The target, a multidrug transporter from a Desulfobacteraceae bacterium (possibly one domain of it), had this sequence: MEVNKADWKKFRNSLEMWRERYLKRKNNEIRAILGSKDLDETGKFWNIAEFQKTEIKKLRNCLDNYTRSNMTLHMALMKEYGMIDPEDIREFSVEMQKHIERIPFS

The starting binder was a nanobody of 118 residues: QVQLVESGGGLVQAGGSLRLSCVVSGSTLSGNLAGWYRQAPGKQRELVAAITSTGNLLYVDSVKGRFTISKDNAKKTVYLQMNSLKPEDTADYFCNLALYYYTGEEVWGQGTQVTVSS

This is the structural model for those sequences.
Amino acid sequence: MEVNKADWKKFRNSLEMWRERYLKRKNNEIRAILGSKDLDETGKFWNIAEFQKTEIKKLRNCLDNYTRSNMTLHMALMKEYGMIDPEDIREFSVEMQKHIERIPFS
Amino acid sequence: QVQLVESGGGLVQAGGSLRLSCVVSGSTLSGNLAGWYRQAPGKQRELVAAITSTGNLLYVDSVKGRFTISKDNAKKTVYLQMNSLKPEDTADYFCNLALYYYTGEEVWGQGTQVTVSS
């Protein structure tokens, strides 16, 4: 559970890039809602509001309250929500990868 | 000053149950991430269960279905209900609070021993 110093440093240094990559994708989904031909302006506004409420909760779970002790929990959540992928996880030690696998969501 | 005090550990037969409590003073539970960790002799401390700041419950695979984490914000208490206990659950159990206001800041309790006999 106590992750090594190199993995902890890599995690902290990766957070901004992971967050921005995720949000770029989510902002594109908002642009798609705004461009919908099937929704009036009221529909667009409230669909975006509901979408953002869901995404704010995911962002908070992934990014709030992280510590070296709970780093694996945060990465497991990020994996579940699609903020990081297997390629991102492979950059970490094998021990770290195994710890993430022990936190199932099914 | 934030303090965590665990209780509820003890000796129990395999298949039995225990309920751990962690009383928090000097902080709220709201906004913070609460977790239970355990450390068996000769092993590293490991995550057991956590409640995120938004109320999501997370468990490691070895305890999912057997253990339940919960909290009472008014009583500032975090619980771990442990059912169907196995000898492999024998460990010191520690409460942890990851603080909202200071990134990377966390507080640990002193621990409570759980011993499961076969």

Residues are numbered sequentially along each chain, with no antibody numbering scheme. All structures and effects on binding described here came from computational prediction, and none from a laboratory experiment.

The site centered on a target loop running from Asp64 to Asn70. The binder's CDR1 met it at Asn65, CDR3 ran along Asn65 to Ser69, and framework residues Tyr37 and Trp108 rested against Ser69. CDR2 reached the target's helical residues Lys57, Arg60, Asn61, Leu73, Leu77 and Tyr81, while the binder's Asp61 and Lys64 met the target's C-terminal end. Each variant carried mutations in the binder and was compared with its parent, the best design up to that point.

Taken on its own, Glu106Gln appeared to disfavor binding strongly in the prediction. This CDR3 glutamate had hydrogen-bonded to the target's Thr67 and Ser69, and without it the binder could not be placed reliably. Glutamine is nearly the same shape, so the charged carboxylate, a better acceptor for hydroxyl groups, probably mattered.

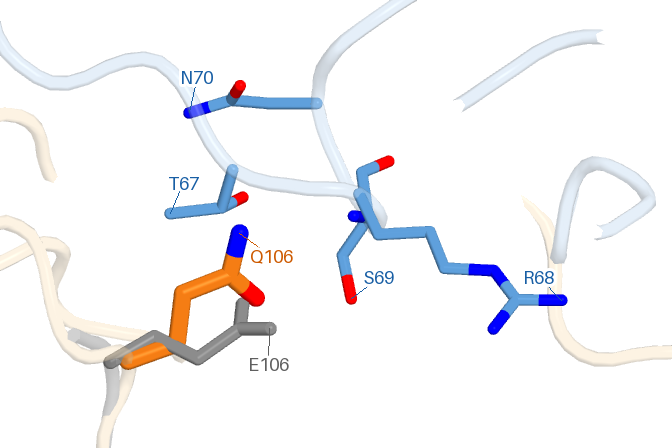
Glu106Gln laid onto the parent's pose near target Thr67, Arg68, Ser69 and Asn70, with the old side chain gray, the new one orange and target residues blue. Dashes in these pictures mark polar contacts in a single prediction; the text goes by what most predictions agree on, which may be fewer bonds.

After Gly31Tyr with Tyr59Phe, the modelled interface was far less stable, and its geometry uncertain. Gly31 in CDR1 had made a backbone hydrogen bond to target Asn65, while Tyr59 in CDR2 only grazed target Arg102, Ile103 and Pro104. A ring replacing glycine might have disturbed that bond, but the two mutations could not be separated.

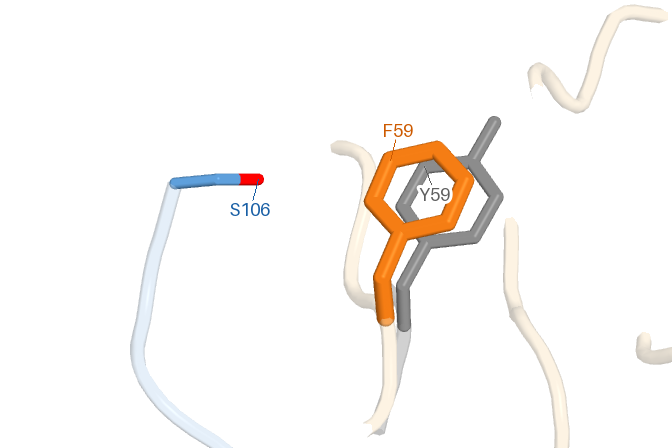
Tyr59Phe, with target Ser106.

The Thr52Asn variant's predicted binding was much weaker than the parent's. Thr52 in CDR2 had both pressed against target Asn61 and hydrogen-bonded to it. Asparagine is also polar, but holds its polar atoms farther out, which may have spoiled the fit. No dependable pose emerged to confirm this.

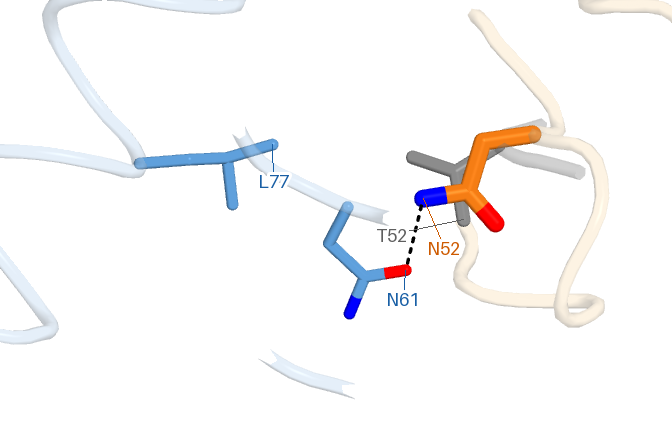
Thr52Asn, with target Asn61 and Leu77.

Thr54Leu with Glu106Leu gave a far worse predicted binder, with no settled position on the target. Thr54 in CDR2 had lain against target Lys57, Arg60 and Asn61, hydrogen-bonding to the last. Leucine's side chain could replace neither that bond nor those of Glu106 to target Thr67 and Ser69. Given the glutamine result, losing Glu106 might have been enough.

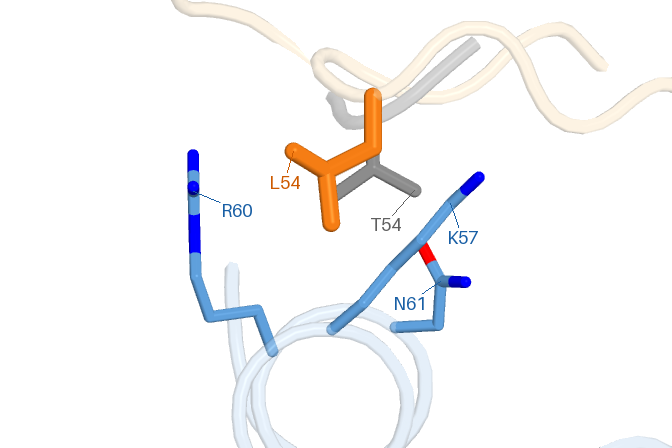
Thr54Leu laid onto the parent's pose, with target Lys57, Arg60 and Asn61.

The Ser53Gly variant underperformed the parent in computed binding and could not be docked with confidence. Ser53 had only brushed target Arg60, Asp64 and Asn65, so lost contacts explained little. Glycine may have loosened CDR2 between its two hydrogen-bonding threonines.

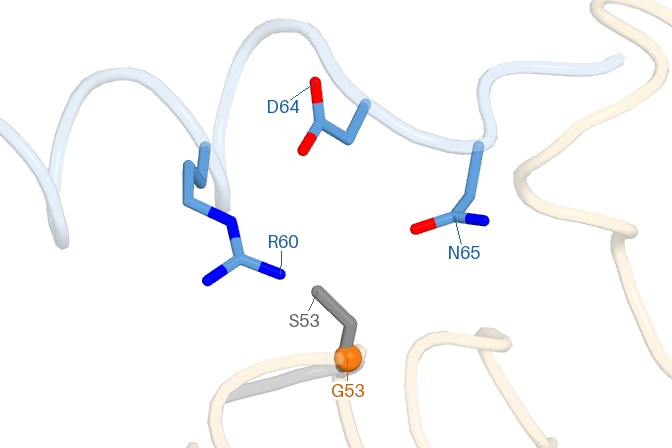
Ser53Gly, with target Arg60, Asp64 and Asn65.

By itself, Tyr100Ile appeared to disfavor binding in the model, and left the pose in doubt. This CDR3 tyrosine had made only glancing contact with target Asp64 and Asn65. Isoleucine branches close to the backbone and may have restricted the loop's shape.

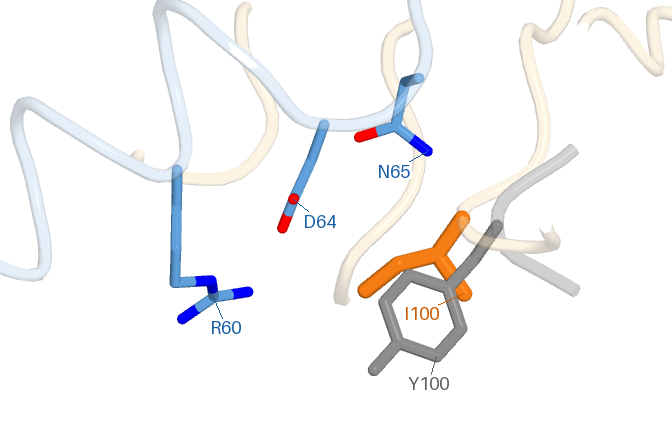
Tyr100Ile, with target Arg60, Asp64 and Asn65.

The interface after Thr52Glu was predicted to be much less stable, and no reliable complex formed. A long, charged side chain had replaced the compact hydroxyl-bearing one beside target Asn61. Together with the asparagine result, this suggested that polarity alone was insufficient and that threonine's size and shape counted.

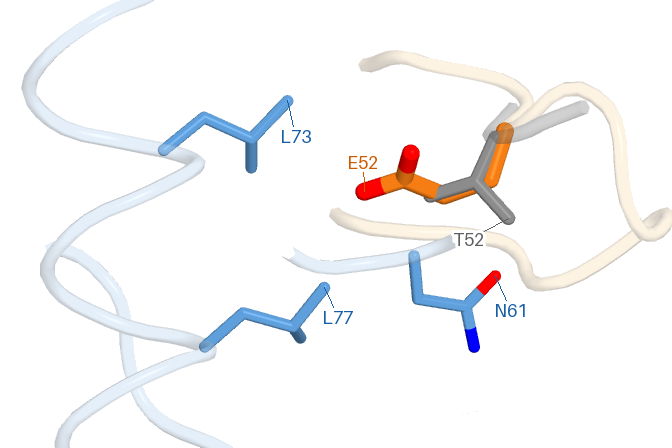
Thr52Glu, with target Asn61, Leu73 and Leu77.

For Thr54Gly, computed binding was far weaker than the parent's, with no trustworthy pose. Glycine left no side chain to rest against target Lys57, Arg60 and Asn61. The lost surface, or added flexibility in CDR2, could have been responsible.

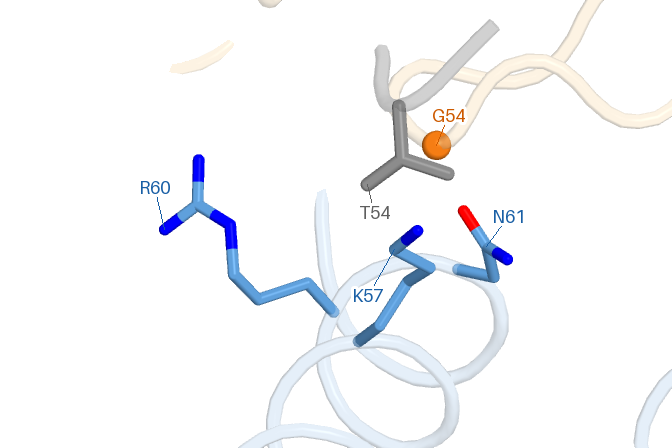
Thr54Gly, with target Lys57, Arg60 and Asn61.

Leu99Phe made a worse binder by prediction, and its placement was uncertain. Leu99 in CDR3 had scarcely reached target Asn65, so the contacts did not explain the loss.

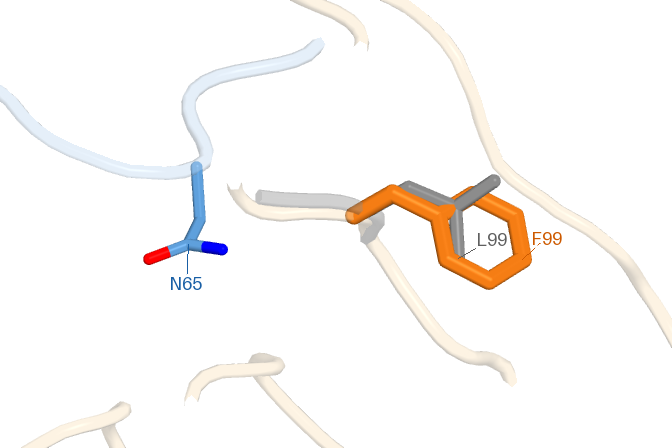
Leu99Phe, with target Asn65.

The Tyr100Gly variant far outperformed the parent in predicted binding. Where tyrosine had skimmed the target, the glycine backbone made hydrogen bonds to target Asn65, including one to its main chain, although the binder's Ala98 lost its own bond to that residue. Glycine permits backbone angles that tyrosine and isoleucine resist, which probably let CDR3 settle closer. This variant became the parent.

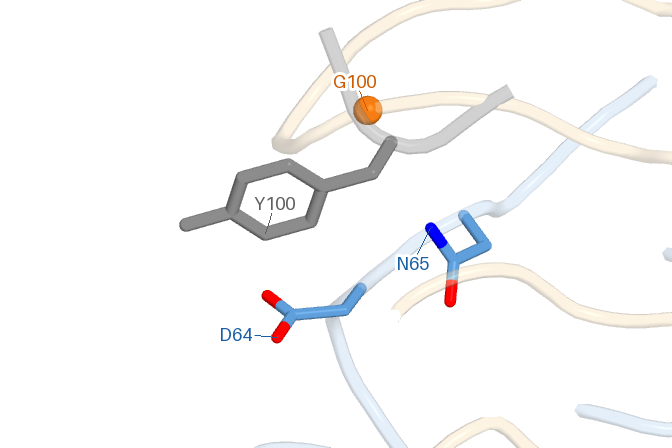
Tyr100Gly, with target Asp64 and Asn65.

On its own, Tyr59Met was predicted to disfavor binding. Tyrosine's light contact with target Arg102, Ile103 and Pro104 shrank to Pro104 alone, while the binder's Tyr102 gained a backbone hydrogen bond to target Tyr66. These small shifts hardly accounted for the decline, so the ring may have been supporting the nanobody's own structure.

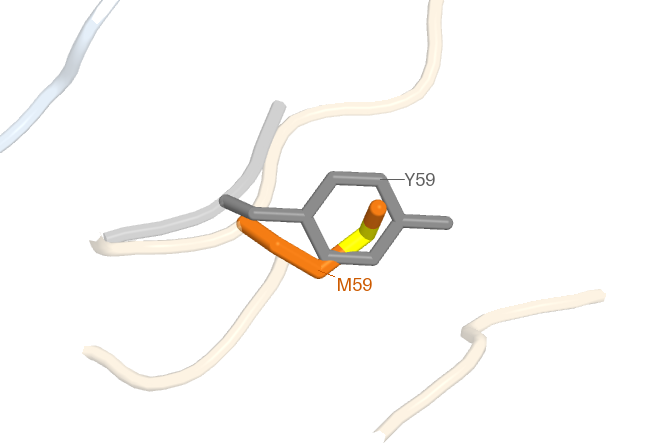
Tyr59Met, with no target residue close enough to be drawn.

After Leu99Tyr, the modelled interface was about as stable as before. Tyrosine, like leucine, only grazed target Asn65. The binder's Tyr102 gained contact with target Leu63, but Gly31 and Gly100 each lost a hydrogen bond to Asn65, and Thr52 lost its packing against target Asn61. Phenylalanine had been tested before Gly100 was present, so the two rings were not directly comparable. The parent was kept.

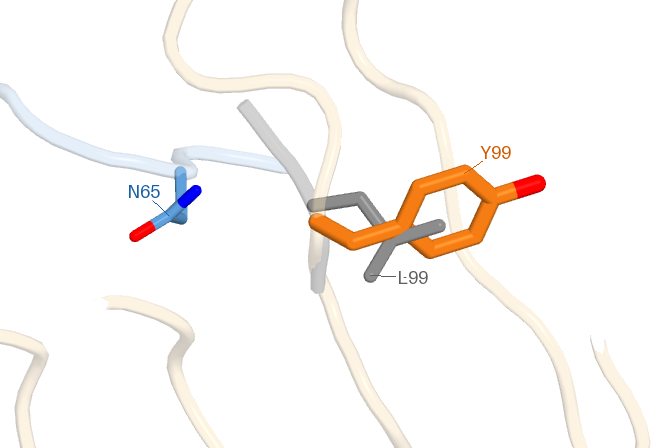
Leu99Tyr, with target Asn65.

With Tyr102Gly and Thr103Glu together, predicted binding was stronger than the parent's. In CDR3, Tyr102 had leaned on target Tyr66, whereas Gly102 hydrogen-bonded through its backbone to target Asp64 and to the main chain of Asn65 and Tyr66. Thr103 had hardly reached Tyr66, but Glu103 lay against both it and target Trp8, and made a backbone hydrogen bond to Tyr66. The binder's Ala50 and Leu58 also gained contacts with target Leu73 and Ile103, respectively. Closer backbone pairing and a longer side chain could both have helped, and neither was tested alone. The pair was carried forward.

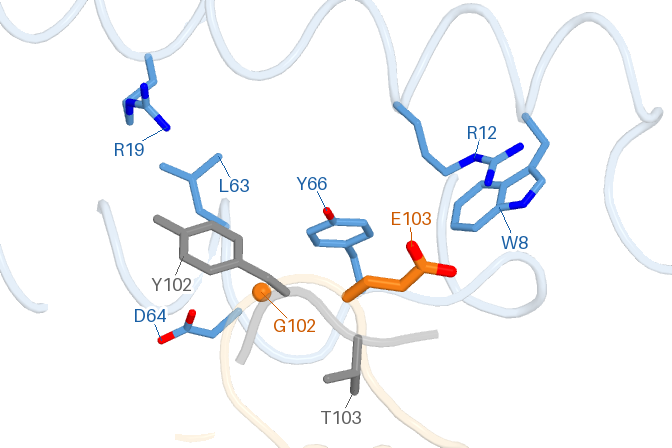
Tyr102Gly and Thr103Glu, with target Trp8, Arg12, Arg19, Leu63, Asp64 and Tyr66.

Tyr101Arg brought essentially no change in computed binding. Arginine kept this CDR3 position's contact with target Asp64 and added a salt bridge to it, while the binder's Ala50 lost touch with target Leu73. Salt bridges often gain little because both charges must shed water, which may have applied here. Tyr101 stayed.

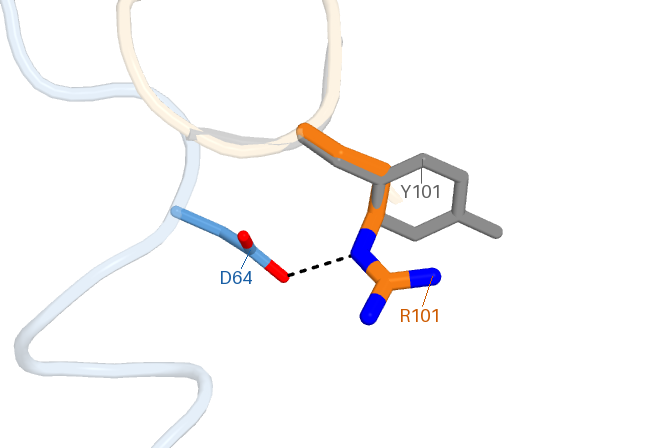
Tyr101Arg, with target Asp64.

The Thr54Tyr variant roughly matched the parent in predicted binding and was not adopted. Threonine had lain against target Lys57 and Asn61 and hydrogen-bonded to Asn61. Tyrosine lay against Lys57 and Arg60 and bonded to Asn61 through its backbone, while the binder's Leu58 lost contact with target Leu77. Threonine was therefore not essential in this parent, perhaps because a ring could cover the long basic side chains in a way that glycine could not.

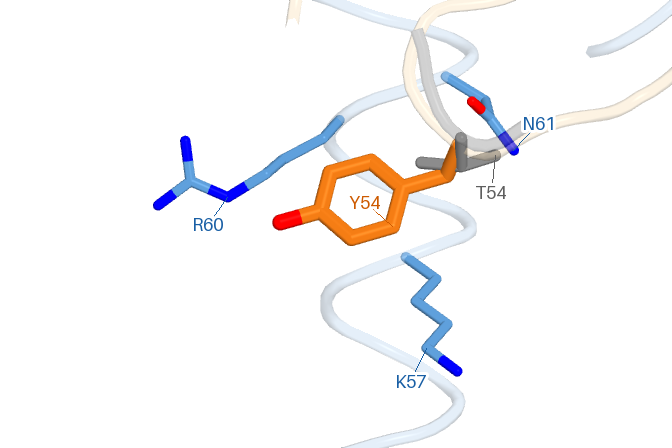
Thr54Tyr, with target Lys57, Arg60 and Asn61.

Taken together, Leu33Phe and Glu103Lys were predicted to disfavor binding heavily. Phe33 in CDR1 kept leucine's contact with target Asn65 and also reached target Leu73 and His74, but Lys103 held none of glutamate's contacts with target Trp8 and Tyr66. The binder also lost Glu106's hydrogen bond to target Thr67, along with the contacts of Ala50 with Leu73 and Leu58 with Ile103. Either the charge reversal or a ring wedging the surfaces apart could have been the cause.

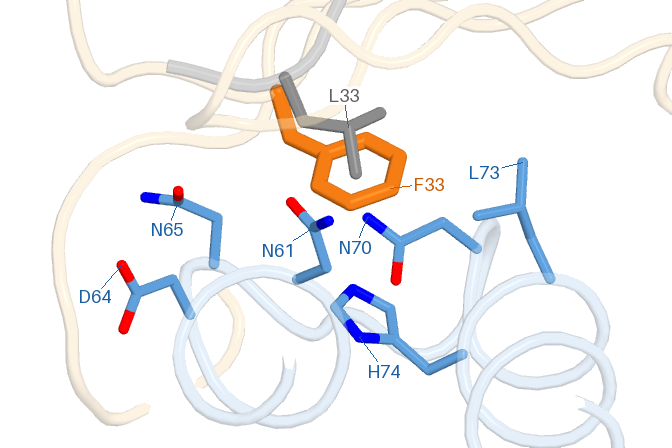
Leu33Phe, with target Asn61, Asp64, Asn65, Asn70, Leu73 and His74.

The interface after Leu99Asp with Gly104Phe was far less stable in the prediction, and no convincing pose remained. Leu99 had been marginal to target Asn65, while Gly104 in CDR3 had paired its backbone with that of target Tyr66. Phenylalanine may have obstructed this pairing, though the new charge at 99 could also have contributed.

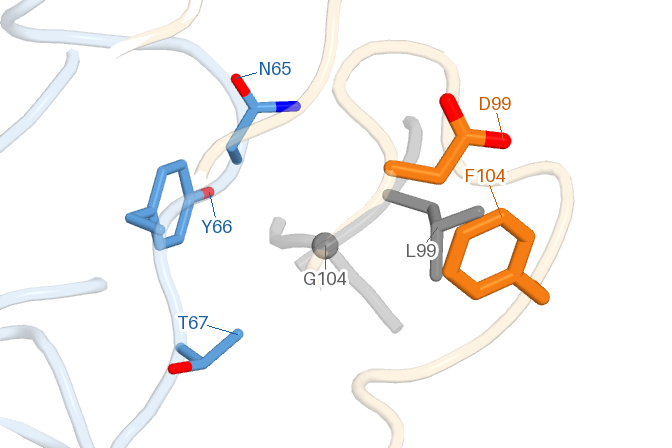
Gly104Phe and Leu99Asp laid onto the parent's pose, with target Asn65, Tyr66 and Thr67.

The Asn56Val variant was predicted to bind more strongly than the parent and replaced it. Asn56 in CDR2 had hydrogen-bonded to target Tyr81, whereas valine only lightly touched target Asn61, Leu77 and Tyr81. The contacts alone did not explain the gain, but a small nonpolar group may have suited this partly hydrophobic edge better than an amide.

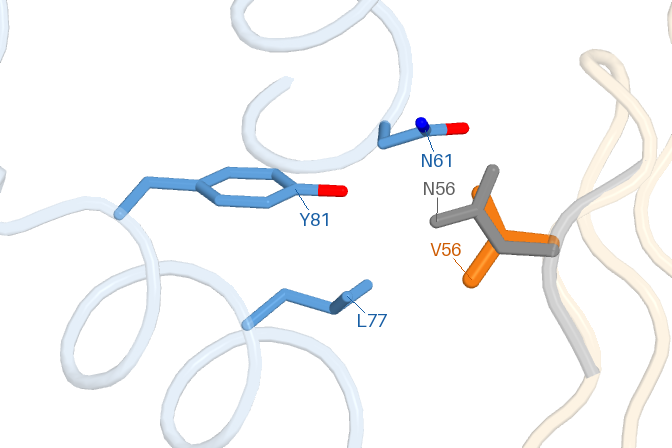
Asn56Val, with target Asn61, Leu77 and Tyr81.

The best design overall carried Asn56Val, Tyr100Gly, Tyr102Gly and Thr103Glu. Its interface was modelled with confidence, and its predicted binding was far better than that of the starting nanobody.

Its sequence was: QVQLVESGGGLVQAGGSLRLSCVVSGSTLSGNLAGWYRQAPGKQRELVAAITSTGVLLYVDSVKGRFTISKDNAKKTVYLQMNSLKPEDTADYFCNLALGYGEGEEVWGQGTQVTVSS

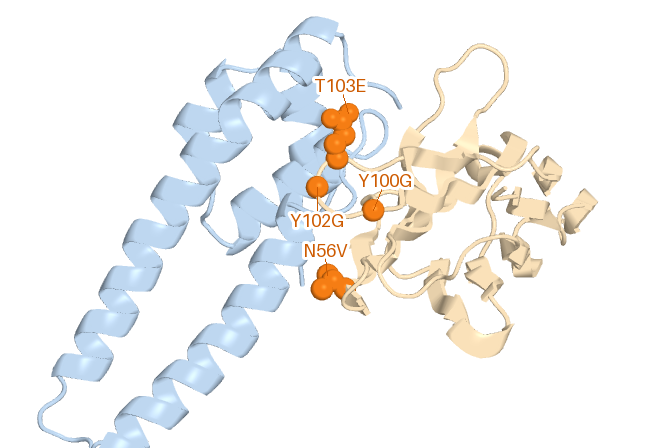
The whole final complex, with the target pale blue, the binder pale orange and side chains that differ from the start as orange spheres.

Against this target, the predictions favored a CDR3 whose backbone could hydrogen-bond along target Asp64, Asn65 and Tyr66, with glycines at binder positions 100, 102 and 104. They favored Glu106 for target Thr67 and Ser69 and, in company with Gly102, Glu103 against target Trp8 and Tyr66. In CDR2 they favored Thr52 at target Asn61, Ser53 beside it, threonine or tyrosine at 54, a small nonpolar residue at 56 and tyrosine at 59. The binder's Leu47 and Leu58, never varied, covered the hydrophobic patch around target Leu73.

The predictions argued against removing the charge at 106, lengthening the side chain at 52, putting glycine at 53 or 54, and using isoleucine at 100 or methionine at 59. Rings at 31, 33 or 104, lysine at 103 and aspartate at 99 were suspect too, though each was seen only alongside another mutation.